The target was GlcT (PRD domain) from Staphylococcus epidermidis.

Target sequence: LGEDHVVQAVIESVNIINESGLITDDKNLVVALTDHIIYAYKRLKQHQMITNPFVIETKHLYSNAYNVARKVIDKLNKTLDVHFPEDEIGFIALHIASNSEKLSIH

Starting antibody Fv, numbered sequentially along each chain: VH: QVQLQESGPGLVKPSQTLSLTCSFSGFSFSNLLYGVGWIRQPSGKGLEWLAHIYGTGLFRYNPSLKSRLTISKDTSKNQVSLKITSVTAADTAVYFCAHYFLEYDYFDYWGQGTLVTVSS VL: DIQMTQSTSSLSASVGDRVTITCRASQSVNNQLNWYQQKPGKAVKLLIYYASDLQSGVPSRFSGSGSGTDYTLTISSLQQEDFATYFCQQTFSSPWTFGQGTKLEIK

Backbone model:
């Protein structure tokens, strides 16, 4: 399954999020991102598309979280040698925003 | 533990507006991937999805009913409301609210349902 | 709209039986298909999501399979508490639609 490799990639991604200064406590974020990325990676390897119907709205409503999520996805793509769709940036942004009060302001 | 409970009028006259409230506990809209949806079941019939709203405030409506539906949330009260305007006998059903998780596109926890009858 | 058809509206079986319930979509739903259990007086319960993934807390005797337009729910050894109505639901295309249900009754 490659879960250990994916978990390490998520830990590196959480470091990117922490360096942004946008969250105060990453405990819930680490768990949520790990579960999400493991599932997303599995579905991507099975050629099953992940769709987020609100990517555009998320980008506008949570622009700071979205910009950090883009950096996270760039890192994950490189580390895991995959190409996650833009829909995945939307999911990551929602996970980041859920763990930060400062990211909900436009 | 997640719990949801529907509250509604029981009886509504034709042409009036049906108002429903879902009160929930065990989760909050602070997780922006969470939502609450409304599903109804006419007597002896199948389930019909009506609407759902997410923690972000974004929402979706069943297109066939869109012009008559309004969904809203009150995050501080852990409540979601649904209004259906211009009701007819066809709107008689048991109405359920359910927790929706955008991550997996499912309704994993449901309320017990509340019967609404549209009758003169 | 994608129509979900459960060709059997009622099915009789005995405790211990292997039971299959089928669901056909009017077009491919790309495994975005859930199964729910409904009992009178009880909250509806999610059993299976994404065609074959078992929800936490659901007994392992339940399984889901299928792809494209054809999906099945299997109960490997029917228990007394499994008598209920079962619904499939697609989440591939709005509006999200349910099958009309299959009532599983004790023989």
């Amino acid at each position: 399954l490659g879960e250990d490799h994916v978990v390490q990639a998520v830990i590196e991604s959480v470091n990117i999020i922490n360096e942004s200064g946008l969250i105060t406590d990453d405990k819930n974020l680490v768990v949520a991102l790990t579960d999400h990325i493991i599932y997303a990676y599995k579905r991507l390897k099975q050629h099953q598309m992940i769709t987020n119907p609100f990517v555009i709205e998320t980008k506008h409503l949570y622009s700071n979280a979205y910009n950090v999520a883009r950096k996270v996805i760039d890192k994950l793509n490189k580390t895991l040698d995959v190409h996650f769709p833009e829909d995945e940036i939307g999911f990551i942004a929602l996970h980041i925003a859920s763990n930060s009060e400062k990211l909900s302001i436009h | 533990q997640v719990q949801l409970q529907e509250s509604g009028p029981g009886l509504v006259k034709p042409s009036q507006t049906l108002s429903l409230t879902c009160s929930f506990s065990g989760f909050s809209f602070s997780n922006l991937l969470y939502g609450v949806g409304w599903i109804r079941q006419p007597s002896g019939k199948g389930l019909e999805w009506l609407a759902h709203i997410y923690g972000t405030g974004l929402f979706r409506y069943n297109p066939s009913l869109k012009s008559r539906l309004t969904i809203s949330k009150d995050t501080s009260k852990n409540q979601v409301s649904l209004k259906i305007t211009s009701v007819t006998a066809a709107d008689t059903a048991v109405y359920f609210c359910a927790h929706y998780f955008l991550e997996y596109d499912y309704f994993d926890y449901w309320g017990q349902g509340t019967l609404v009858t549209v009758s003169s | 709209d994608i129509q979900m058809t459960q060709s059997t509206s009622s099915l009789s079986a005995s405790v211990g039986d292997r039971v299959t319930i089928t669901c056909r979509a009017s077009q491919s739903v790309n495994n975005q298909l859930n199964w729910y259990q409904q009992k009178p007086g009880k909250a509806v319960k999610l059993l299976i999501y994404y065609a074959s993934d078992l929800q936490s807390g659901v007994p392992s005797r339940f399984s889901g399979s299928g792809s494209g337009t054809d999906y099945t729910l299997t109960i490997s050894s029917l228990q007394q508490e499994d008598f209920a109505t079962y619904f499939c639901q697609q989440t591939f295309s709005s509006p999200w639609t349910f099958g009309q249900g299959t009532k599983l009754e004790i023989k």

All structures and binding outcomes described here were computed, and none was measured.

The first mutant, VH Y54L + VH L58G, improved predicted binding and became the parent. In CDR-H2, leucine at VH 54 rested against target F54 as the tyrosine had. Glycine at VH 58 gave up packing on target F54, E57 and L61, while VH L102 gained contact with target F54. Smaller side chains may have let that ring settle against CDR-H3, though neither edit was tested alone.

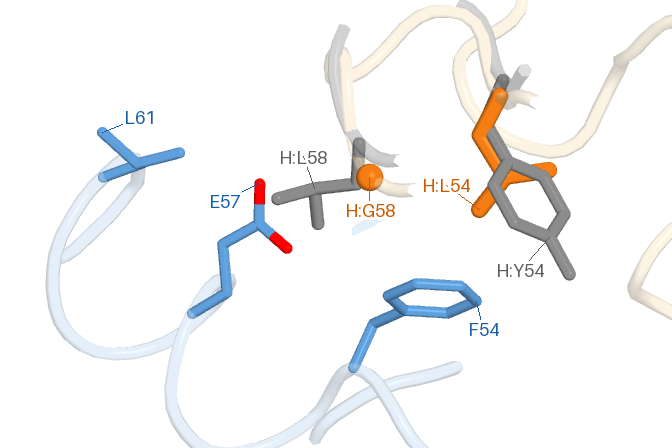
VH L58G + VH Y54L beside target F54, E57 and L61, with old side chains gray, new ones orange and target residues blue. These views use one predicted model apiece and draw its polar contacts as dashes; a bond that most other predictions lack is treated as absent in the text.

With VH N31Q + VL Q32M, predicted binding was far weaker. VH 31 in CDR-H1 still only grazed target S98, and the methionine in CDR-L1 gained packing on target I50. Elsewhere, VH E103 lost its hydrogen bond to target H95, and packing on target F54 and Y39 diminished. These losses may have outweighed the gains, which included a salt bridge to target R43.

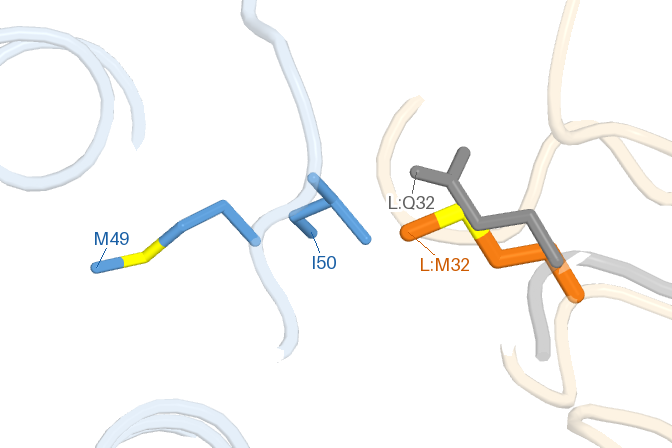
VL Q32M beside target M49 and I50.

Predicted affinity increased with VH F59K + VH D105N + VL W96Y, and all three edits were carried forward. The CDR-H3 aspartate had made no lasting contact, whereas asparagine hydrogen-bonded to the backbone of target T51. VL Q32 also gained a bond to target T51, and VL N30 to the backbone of target M49. VH K59 and VL Y96 were peripheral. An amide can donate hydrogen bonds where a carboxylate cannot, a plausible but unisolated reason for the gain.

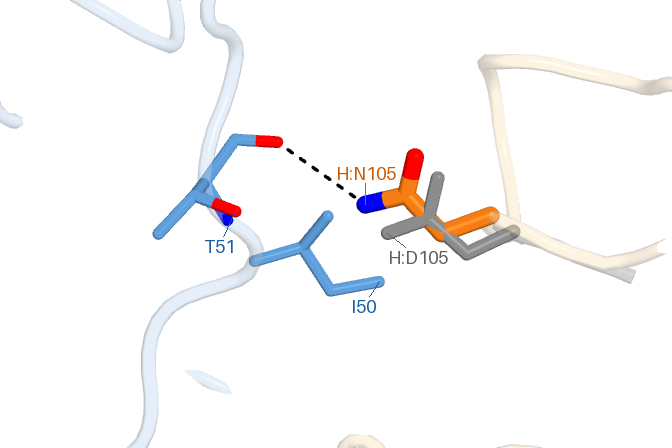
VH D105N near target I50 and T51.

VH T56S + VL N31R + VL Q32N reduced predicted binding. The serine stayed against target Y62 and added a backbone hydrogen bond, while VL 31 remained at the edge of target Q48. Asparagine at VL 32 lost glutamine's hydrogen bonds to target T51, probably because it is one methylene shorter.

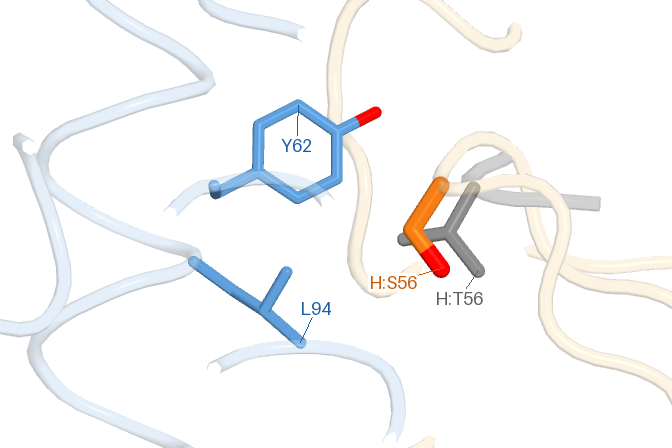
VH T56S with target Y62 and L94.

VH L33M + VH R60L left predicted binding essentially unchanged, so the parent stayed. The flexible methionine in CDR-H1 kept leucine's contacts with target L94 and H95 and also reached F91. Leucine at VH 60 gave up arginine's packing on target F54 and its bond to the target P53 backbone. Gain and loss may have cancelled.

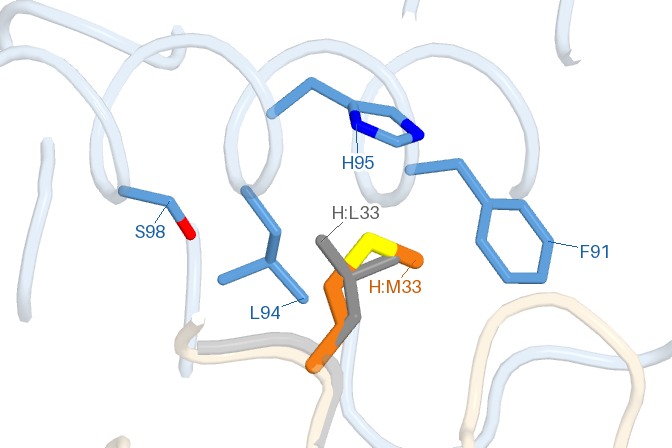
VH L33M among target F91, L94, H95 and S98.

Predicted affinity held level for VH T56S + VH G58F + VL F92Y, which was not kept. Where glycine had made little contact, phenylalanine lay against target F54, E57, T58, L61 and Y62. VH 56 still met target Y62, and VL 92 in CDR-L3 still met target T51. The contacts do not explain why so much added packing brought no benefit.

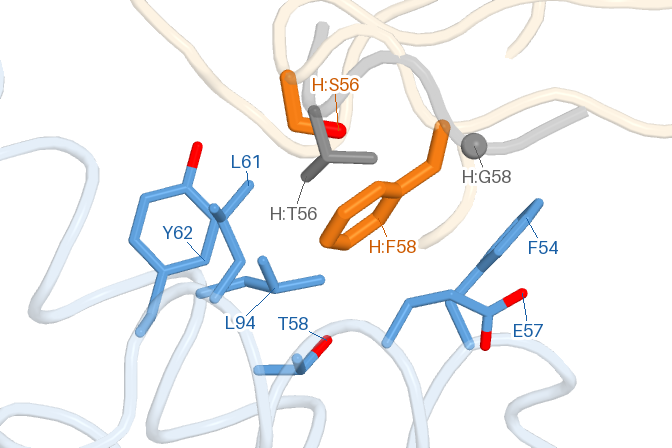
VH G58F + VH T56S with target F54, E57, T58, L61 and Y62.

The mutant VH L32W + VL Q32Y was far less likely to bind, by the model. In the parent, VH L32 nestled among target Y62, L94, A97 and S98, and VL Q32 hydrogen-bonded to target T51. The mutant could not be placed reliably, so its contacts are unknown. Either large ring may have been too bulky for its site.

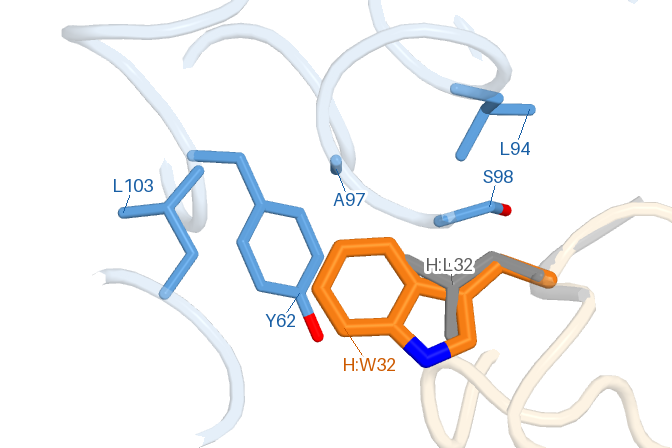
VH L32W with target Y62, L94, A97, S98 and L103.

For VL Q32E + VL F92Y + VL Y96W, predicted binding was about the same, and the parent was retained. Glutamate, which has glutamine's length, preserved the hydrogen bonds to target T51 and packed against I50. VL 92 stayed on target T51, and VL 96 lost only a glancing contact with target P53. Reach and polarity thus seemed more important than charge at VL 32.

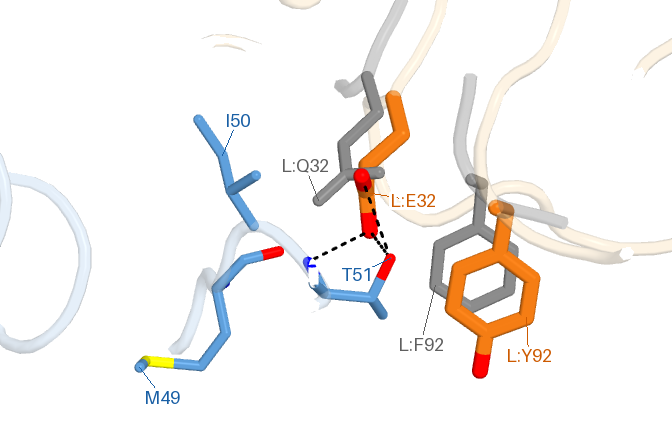
VL Q32E + VL F92Y beside target M49, I50 and T51.

Predicted affinity decreased sharply with VH L54N + VL N31R + VL Q32N. The arginine packed against target Q48, but VL 32 traded its bonds to target T51 for one to the M49 backbone. VH 54 still touched target F54, now with a polar amide, and VH E103 lost its bond to target H95. The same VL pair had cost less alongside VH T56S, suggesting that asparagine suited the target ring poorly.

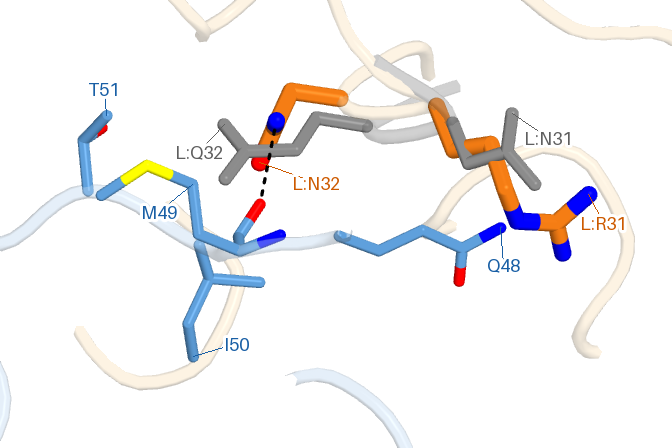
VL Q32N + VL N31R along target Q48, M49, I50 and T51.

VH G58L + VH L102I + VH Y104E made no appreciable difference to predicted binding and was set aside. Leucine at VH 58 restored packing on target F54, E57 and L61. In CDR-H3, isoleucine added target P53 and L94 to the existing F54 and F91 contacts, and glutamate stayed on target Y39 while forming a salt bridge with R43. VL F92 lost its packing on target T51, which may have offset these additions.

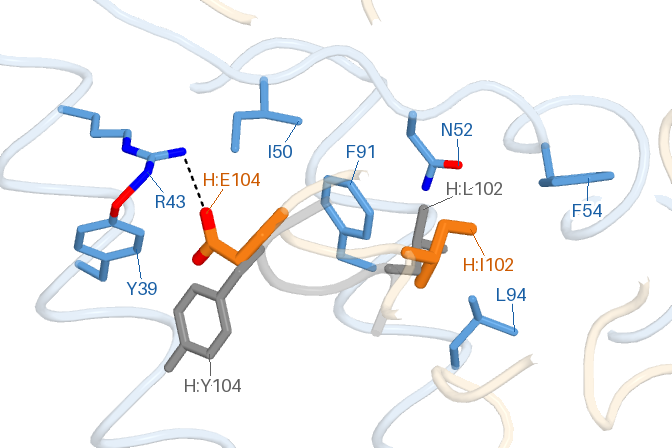
VH L102I + VH Y104E with target Y39, R43, F54, F91 and L94.

Predicted binding was weaker for VH L54F + VH T56S. Both positions kept their partners, target F54 and Y62 respectively, but VH L102 lost contact with target F91. Since tyrosine at VH 54 had also belonged to a poorer design, an aromatic ring there may crowd the site, although the serine could share the blame.

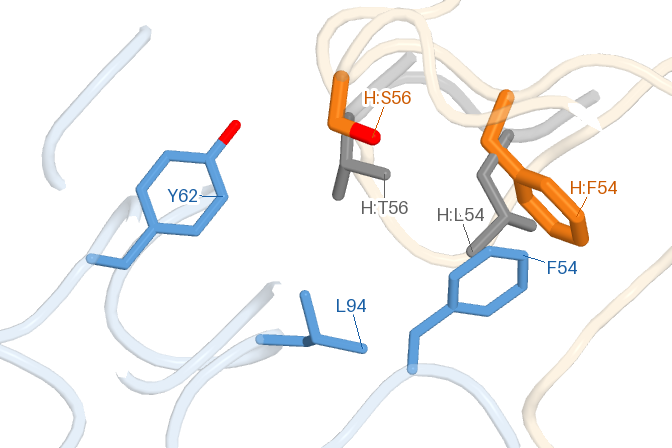
VH T56S + VH L54F near target F54, Y62 and L94.

VH T56V + VL N30S + VL Y50W lowered predicted affinity. Valine stayed on target Y62 and added L94, but serine lost asparagine's packing on target Q48 and its bond to the M49 backbone. In CDR-L2, tryptophan kept target R43 and Q48 while losing Y39. VL Q32 also lost a hydrogen bond to target T51, so a disturbed VL interface was a plausible cause.

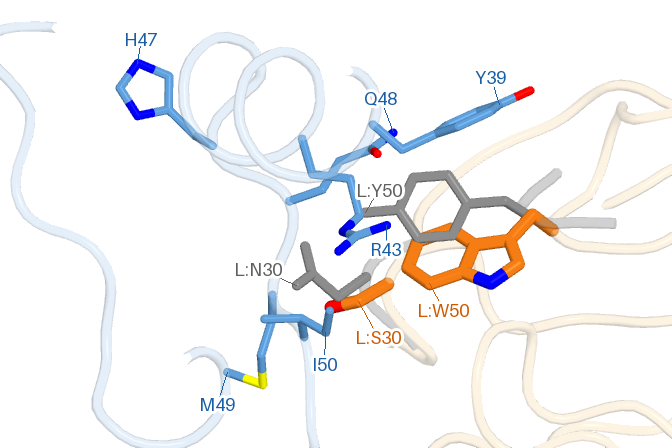
VL Y50W + VL N30S with target Y39, R43, Q48 and M49.

By the model, VH L102N + VL N30S + VL T91N was less likely to bind. Asparagine at VH 102 kept target F91 and hydrogen-bonded to N52, but lost leucine's packing on F54. VL 30 let go of target Q48 and M49, and VL 91 remained marginal to target T51. A polar group may have been a poor substitute for hydrocarbon between the target's phenylalanines.

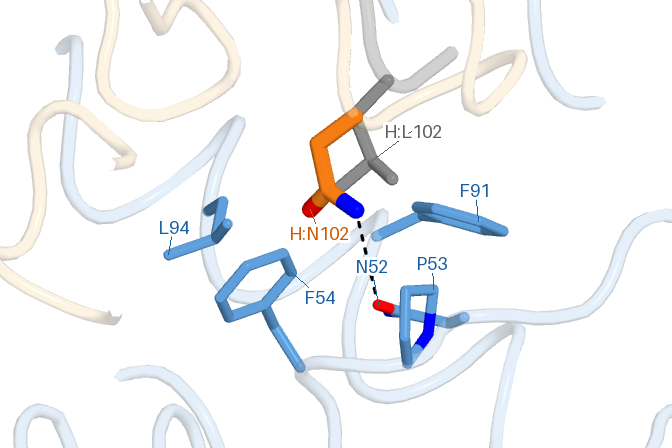
VH L102N among target N52, P53, F54, F91 and L94.

Predicted binding was greatly reduced by VH N31L + VH L33T + VH R60V. VH 31 still only skimmed target S98, while neighboring VH L32 lost its packing there. Threonine kept target L94 but no longer reached H95, and valine kept target F54 without arginine's bond to the P53 backbone. CDR-H1 may have fitted less closely against the target helix.

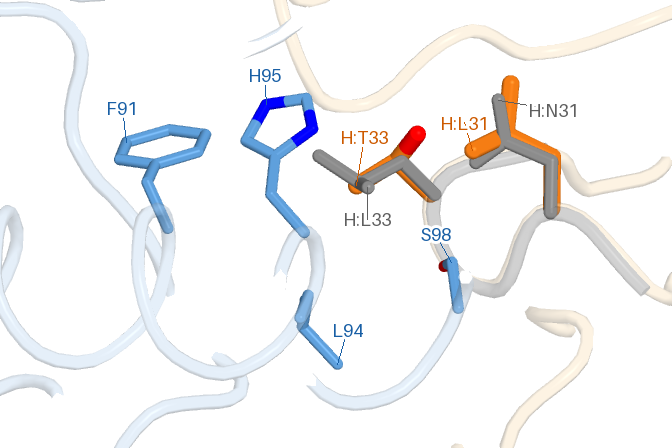
VH L33T + VH N31L beside target F91, L94, H95 and S98.

VH H52V + VH R60V + VL N31H gave stronger predicted binding and became the parent. Valine at VH 60 replaced the bond to the target P53 backbone with nonpolar packing on P53 while keeping F54, and VH 52 stayed at the fringe of target F54. Histidine at VL 31 turned a passing contact with target Q48 into packing and a hydrogen bond. Any of the edits could have contributed. Because VH R60V was tolerated here, the preceding mutant's decline more likely arose in CDR-H1.

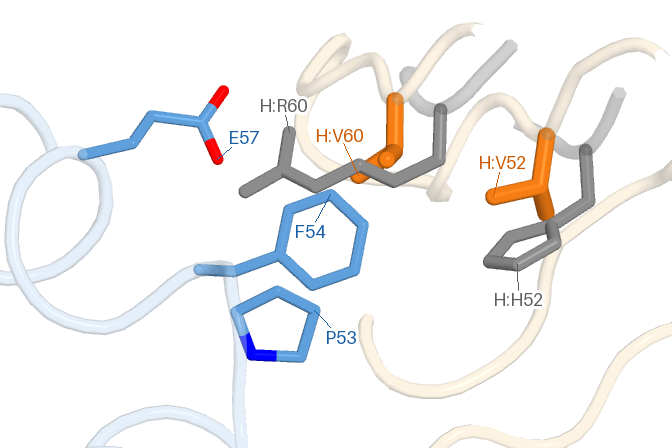
VH R60V + VH H52V with target P53, F54 and E57.

That mutant ranked best overall, with far stronger predicted binding than the start. It carried VH H52V + VH Y54L + VH L58G + VH F59K + VH R60V + VH D105N + VL N31H + VL W96Y, and its interface was modelled with confidence.

Final design: VH: QVQLQESGPGLVKPSQTLSLTCSFSGFSFSNLLYGVGWIRQPSGKGLEWLAVILGTGGKVYNPSLKSRLTISKDTSKNQVSLKITSVTAADTAVYFCAHYFLEYNYFDYWGQGTLVTVSS VL: DIQMTQSTSSLSASVGDRVTITCRASQSVNHQLNWYQQKPGKAVKLLIYYASDLQSGVPSRFSGSGSGTDYTLTISSLQQEDFATYFCQQTFSSPYTFGQGTKLEIK

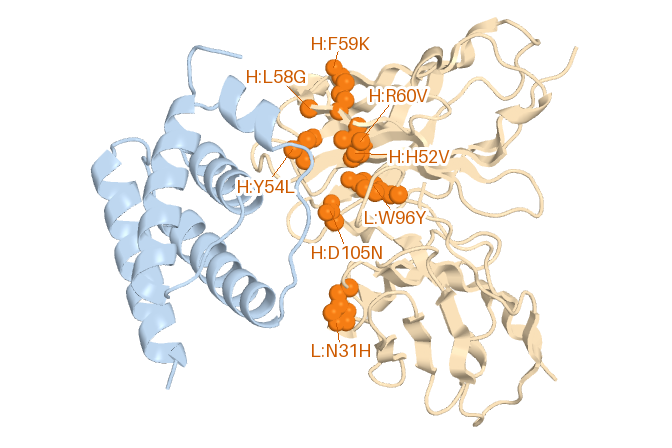
The whole final complex, with the target pale blue, the binder pale orange and side chains that differ from the start as orange spheres.

The predictions favored aliphatic side chains on this target's nonpolar surface, although grouped edits leave each preference an inference. VH L54, V60 and L102 gathered around target F54, with VH L102 also reaching target F91. VH L32 and L33 covered target Y62 and the helix from L94 to S98, and methionine was tolerated at VH 33.

On the target loop from Q48 to T51, the predictions favored hydrogen-bonding side chains: asparagine at VH 105, histidine at VL 31, tyrosine at VL 50, and glutamine or glutamate at VL 32. The best design also bonded VH E103, which was never varied, to target H36 and H95, and both VH T56 and the VH G58 backbone to target E57.

Added bulk at VH 58 and a salt bridge to target R43 came with no net predicted gain. The disfavored mutants argued against aromatic or polar residues at VH 54, small polar ones at VH 33 and VH 102, tryptophan at VH 32 or VL 50, and shorter, nonpolar or aromatic residues at VL 32. They also suggested caution in replacing VH N31 or VL N30.